Q: How does a nanobody grip a surface where oily side chains, which favor burial, lie among charged ones, which favor water? The target is a transcriptional repressor from Bacteroidota.

Target sequence: MDKKLHQYLSGFGVKPSLQRLAIMEYLMTHRTHPTADEIFNALSPSMPTLSKTTVYNTLKLFAEQGAVLSLDIDPKNTHFDGDITPHTHFYCKSCGAIHDLSMVEGDRLMQAVPDGLQVTEVQVYYKGLCRKCSRGVD

Starting nanobody: EVQLVESGGGLVQPGRSLTLSCAASGFPFSAGAMGWYRQAPGKQRELVAAISFFNIHYADSVKGRFTISRDNAKNSIYLQMNSLRPEDTALYYCAAFKYLNSVRTYYWGQGTQVTVSS

This is the structural model for those sequences.
């Protein structure tokens, strides 16, 4: 059992279990911004009792507790990112690839919010064509 | 109460090195991320480096010269700044953030001045 993963989940108030540790390990070892279905398909051969519902609910719990990021950058599918350090994302509209980018502004986005609004989440997304896709068909 | 105490700033000549330290209290490292930001006079505060339990990021302007690290036992992070340049002159802030009820909350130290000049 990886003690670092156990400590990580416990630090966010998430009780570790074999299935929760496996899902977190996948996110920490695959920098692919996976969907819940992709995680399920990767883990289910070695974990026959794992359900899609368990994966979805686990990822939702991780995001609610701050242990992962939930990315709504792709309008069809939610993606997840195990890297909680400050950064932003780029989505290629042609091939669907998601790239990590540096943070543009520290906490300045929160300072722009008028009084009376309680901000619970800020995400910064860039969308366009990646280098490969922007070369076009010509 | 979250408190962040920076140390290690000072006046140095170009090409020299400094190590900044930030000790945290009331903020468990496994519950979020920490980092270093800097603000030069008349400029916006910018990220220099950040570290979480598993990940490290650097600003492009400091890659290869600065190294962020953490010591979990001391609840501290460090910034090793090598090959310092006059444009690195700034007030350096230790920062921490975590999610509280799905809200990202930032905590800031008071800052430590780094001045690079002949």
């Amino acid at each position: 059992m990886d003690k670092k993963l156990h400590q990580y989940l416990s630090g966010f108030g998430v009780k570790p279990s074999l299935q929760r540790l496996a899902i977190m390990e996948y996110l920490m070892t695959h920098r692919t911004h996976p969907t819940a279905d992709e995680i399920f398909n990767a883990l289910s051969p070695s974990m026959p009792t794992l359900s899609k519902t368990t994966v979805y609910n686990t990822l939702k719990l991780f995001a609610e507790q701050g242990a992962v990021l939930s990315l709504d950058i792709d309008p069809k599918n939610t993606h997840f990112d195990g890297d909680i350090t400050p950064h932003t994302h780029f989505y290629c509209k042609s091939c669907g690839a998601i790239h990590d980018l540096s943070m543009v502004e520290g906490d300045r986005l929160m300072q722009a919010v008028p009084d009376g609004l309680q901000v619970t989440e800020v995400q910064v997304y860039y969308k366009g064509l990646c280098r490969k896709c922007s070369r076009g068909v010509d | 109460e979250v408190q962040l105490v920076e140390s290690g700033g000072g006046l140095v000549q170009p090409g020299r090195s400094l190590t900044l330290s930030c000790a945290a209290s009331g903020f468990p490292f496994s519950a979020g991320a920490m980092g270093w930001y800097r603000q030069a006079p008349g400029k916006q505060r910018e990220l220099v480096a950040a570290i979480s339990f598993f990940n490290i990021h650097y600003a492009d302007s400091v890659k290869g010269r600065f190294t962020i690290s953490r010591d979990n036992a001391k609840n501290s992070i460090y910034l090793q700044m090598n090959s310092l340049r006059p444009e690195d002159t700034a007030l350096y802030y230790c920062a921490a953030f975590k999610y509280l009820n799905s809200v990202r909350t930032y905590y800031w130290g008071q800052g430590t001045q780094v001045t690079v000049s002949s």

A: It has to cover the oily groups without stranding the charges. Every structure and binding outcome here is a computed prediction, with no measurement behind it.

Q: Is the nanobody a worse binder after S52L, in CDR2?

A: Yes, it is predicted to bind far worse. S52 rests against the target's I84, whereas the leucine mutant cannot be placed on the target with any confidence. There may be too little room for a bulky side chain. The start remains the parent sequence, on which further substitutions are made.

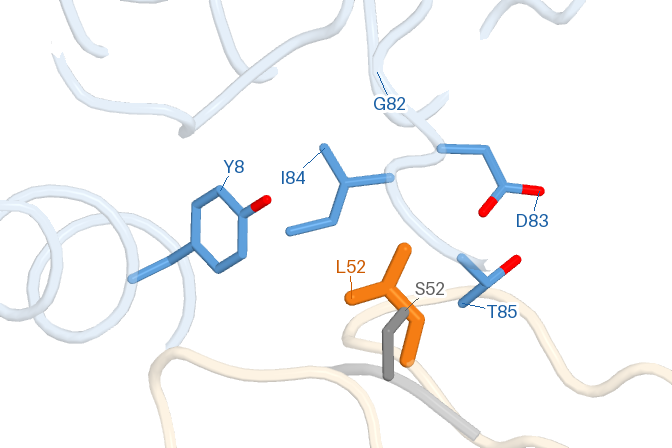
S52L near target G82, D83, I84 and T85, with the old side chain gray, the new one orange and target residues blue. Throughout, dashed lines are the polar contacts of just the one model drawn; some don't hold up in repeat predictions, and the text doesn't count them.

Q: Would F53M with N55F, both in CDR2, help or hurt?

A: Help, by prediction. M53 keeps the phenylalanine's contacts with target K4 and Y8, adding Q7 and a backbone hydrogen bond to K4. Where N55 meets only target D83, F55 also covers M28, R31 and G82. A flexible chain and a broad ring plausibly fit more of the surface, though neither can be credited alone. Both enter the parent sequence.

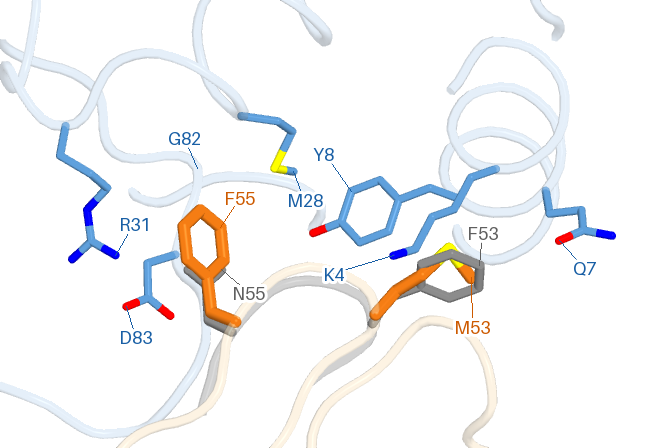
F53M and N55F with target K4, Q7, Y8, M28, R31, G82 and D83.

Q: Quick check on F54V in CDR2 with Y99F in CDR3: gain, loss, or wash?

A: A predicted loss, so neither stays. F54 lies against target K4, L5, Y8 and M28, but valine reaches only M28, and neighboring M53 loses its hydrogen bond. F99 retains target G66 and adds L69. An underfilled hydrophobic patch seems the likelier cause.

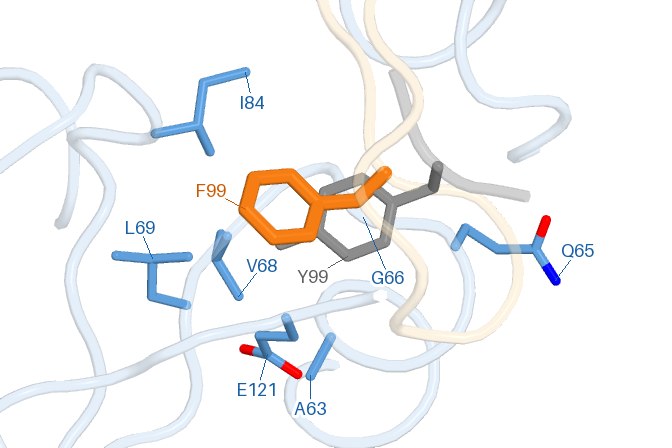
Y99F with target Q65, G66 and L69.

Q: Does F54L, paired with S102A in CDR3, bind worse than the parent sequence?

A: Yes, it is expected to, and both are dropped. Leucine touches the same target residues as F54, and binder position 102 stays marginal. Binder A31 and Q44 lose target G11 and E105, respectively, but the contacts offer no clear explanation.

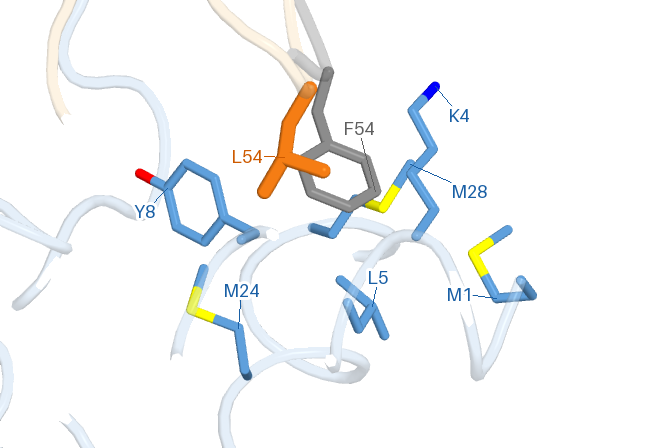
F54L among target K4, L5, Y8 and M28.

Q: Would H57R, in CDR2, help or hurt the interaction?

A: It is predicted to help. Histidine only grazes target T85. Arginine forms a salt bridge with target D83, hydrogen bonds to T85 and the P86 backbone, and leans on H87. Its reach and charged, hydrogen-donating tip apparently outweigh the nearby positive charge of target R31. R57 is carried forward.

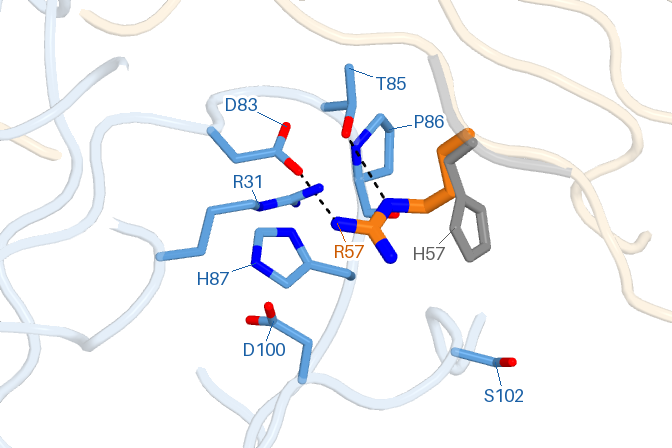
H57R with target R31, D83, T85, P86 and H87.

Q: Gain, loss, or wash for F55L?

A: A computed loss. Leucine holds on to target R31 and D83 but gives up M28 and G82. Hydrophobicity alone seems insufficient without the ring's breadth, and F55 stays.

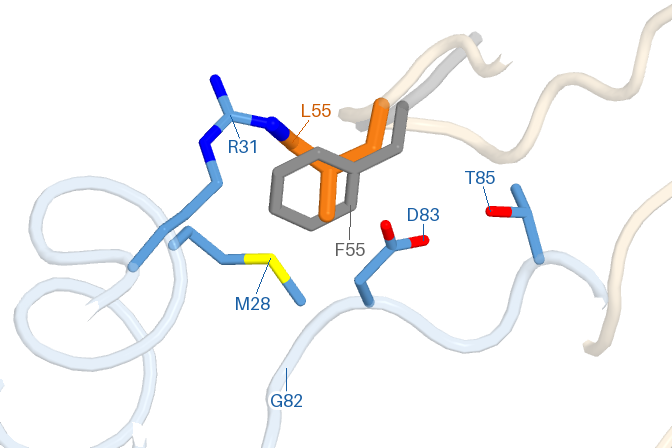
F55L with target M28, R31, G82 and D83.

Q: Is binding worse after F97I and S102P, both in CDR3?

A: No, it is modelled as about the same. Isoleucine preserves the contact with target P86, and proline settles against T120, where serine merely brushes E121. Binder R45 gains a salt bridge to target D107, yet no net benefit follows. The parent sequence stands.

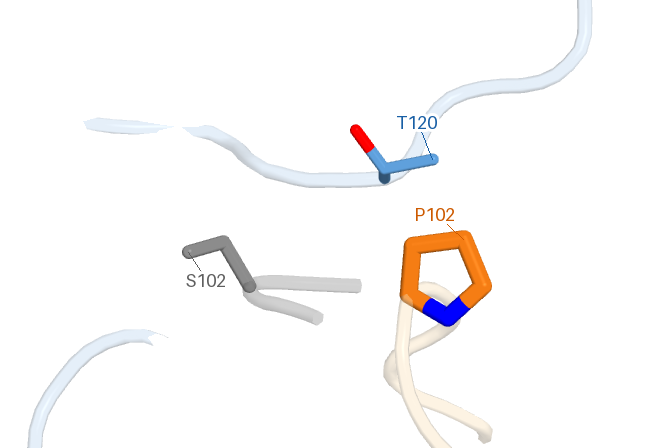
S102P near target T120, with the old binder overlaid on the new pose.

Q: Would the CDR3 pair Y99F and Y106H help or hurt?

A: Neither, really, in the prediction. Binder position 99 trades target L69 for Q65 and G66, while 106 loses a faint contact with target M103. Neither tyrosine hydroxyl appears essential, and the mutant is set aside.

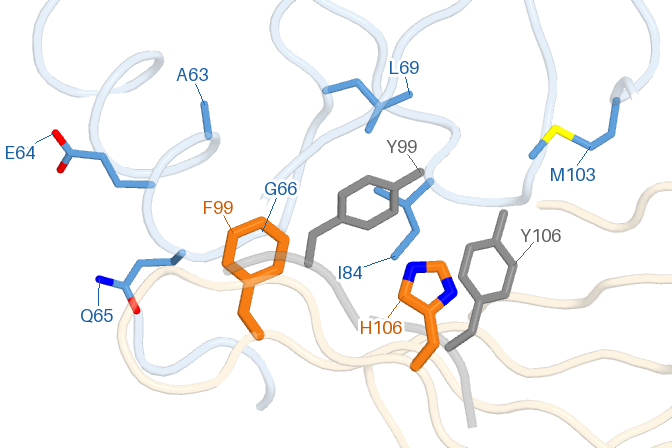
Y99F and Y106H with target Q65, G66, L69 and M103.

Q: And F54V with Y106H: gain, loss, or wash?

A: A predicted loss, leaving the parent sequence unchanged. Valine keeps target M28 and picks up M1, but loses K4, L5 and Y8. Binder M53 again shifts toward target L5 and M28, giving up its hydrogen bond, and H106 has no stable partner. Since Y99F and Y106H are tolerated together, valine is the probable culprit in both F54V mutants.

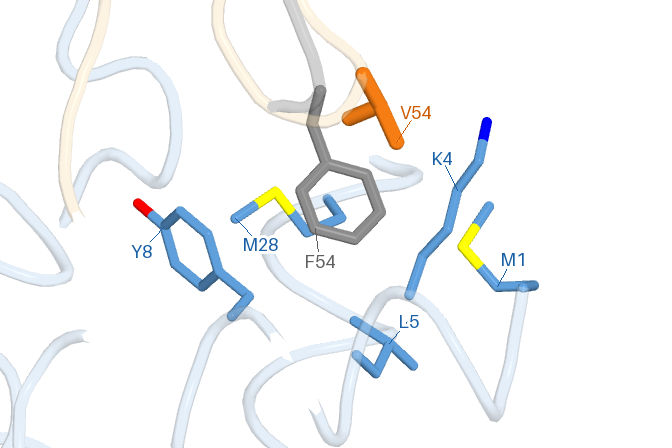
F54V with target M1, K4, L5, Y8 and M28.

Q: Does I51T, in CDR2, make a worse binder?

A: No, expected binding is about the same. Either side chain only skims target T85, which may be why the added polarity matters little. I51 is retained.

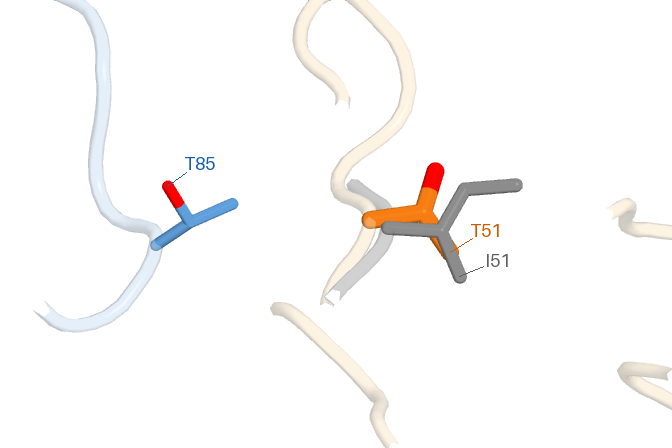
I51T beside target T85.

Q: Would S102H help or hurt?

A: Neither, as modelled. Histidine rests on target E64, replacing serine's slight touch on E121, but this peripheral contact seems to be worth little. Serine stays.

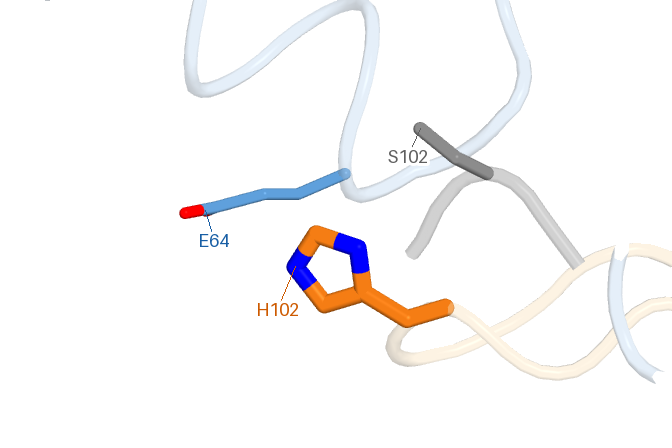
S102H near target E64, with the old binder overlaid on the new pose.

Q: Quick check on R104K, in CDR3: gain, loss, or wash?

A: A predicted wash. Arginine lightly brushes target M103, T120 and V122, and lysine brushes only T120. The charge is conserved, with little contact to lose. The parent sequence keeps R104.

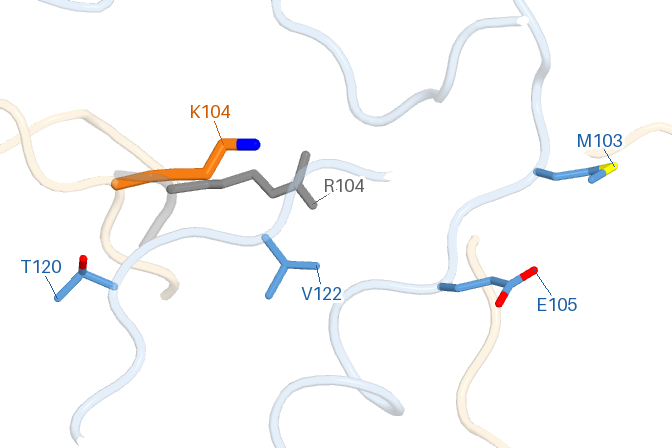
R104K with target M103, T120 and V122.

Q: Is the mutant with R57N and R104I a worse binder?

A: Yes, its computed binding is worse, so both are discarded. Asparagine hydrogen bonds to target D83 and T85, but lacks the salt bridge, the bond to the P86 backbone and the H87 contact. I104 loses even the arginine's glancing contacts. The shorter, neutral residue at 57 is the likelier cause, though it is not tested alone.

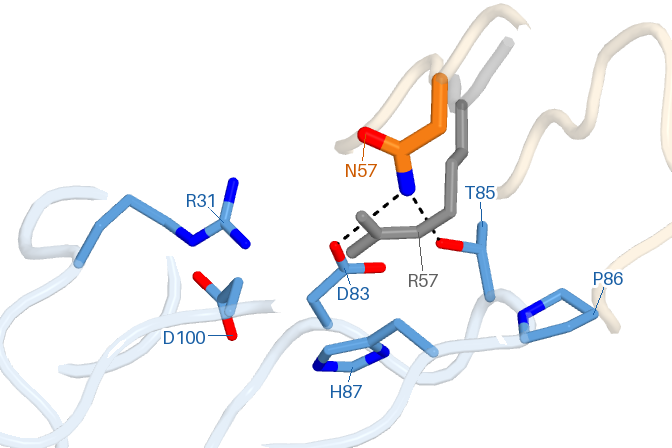
R57N with target D83, T85, P86 and H87.

Q: Would G32D in CDR1, together with Y106T, help or hurt?

A: Help, the prediction says, and both join the parent sequence. Glycine scarcely reaches target F12 and I84, whereas aspartate sits against F12, and binder A31 gains target Y8 and F12. With no salt bridge appearing, a better-seated CDR1 may be the explanation. T106 gives up the faint touch on target M103, but could contribute indirectly.

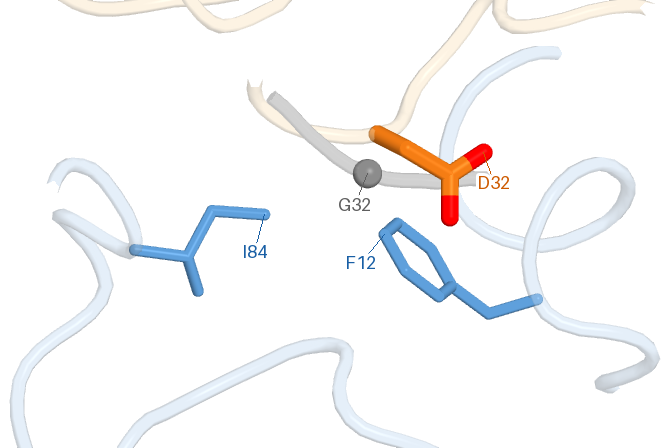
G32D with target F12 and I84.

Q: D32T with M53D: gain, loss, or wash?

A: A modelled loss, and neither is kept. Threonine hardly meets target F12. D53 retains the backbone hydrogen bond to target K4 and the contact with Y8, but no longer nestles against K4 and Q7. A short, charged side chain may suit that helical surface poorly, although either substitution could be responsible.

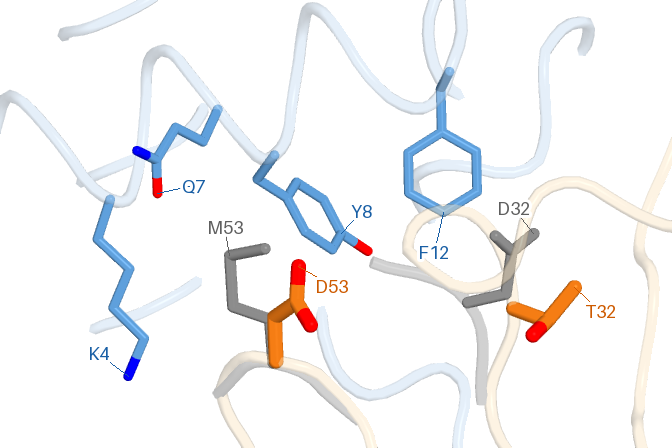
D32T and M53D with target K4, Q7, Y8 and F12.

Q: Which design comes out best overall?

A: The one carrying G32D, F53M, N55F, H57R and Y106T. It is predicted to bind far better than the start, with a confidently modelled interface.

Its sequence: EVQLVESGGGLVQPGRSLTLSCAASGFPFSADAMGWYRQAPGKQRELVAAISMFFIRYADSVKGRFTISRDNAKNSIYLQMNSLRPEDTALYYCAAFKYLNSVRTTYWGQGTQVTVSS

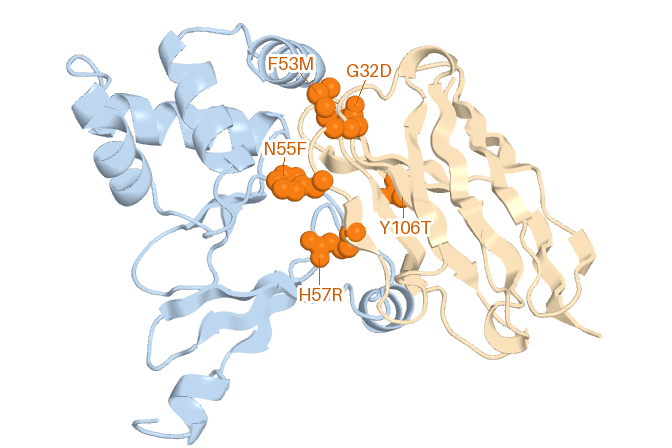
The whole complex, target pale blue and binder pale orange, with side chains that differ from the start as orange spheres.

Q: What does this target want from a binder?

A: The predictions favor an interface carried by CDR2. Against the target's helices they favor phenylalanine at binder position 54, flanked by methionine at 53 and another phenylalanine at 55 that spans target M28 and D83. For the target loop from D83 to H87, they favor a long, positive hydrogen-bond donor, arginine, at 57. Binder D32 beside target F12 is also favored, though its benefit is seen only alongside T106.

Binder positions 51, 97, 99, 102, 104 and 106 each tolerate some change. The predictions argue against leucine in place of the small S52 and against smaller aliphatic residues at 54 or 55. Less certainly, because those substitutions come in pairs, they disfavor aspartate at 53, threonine at 32 and asparagine at 57.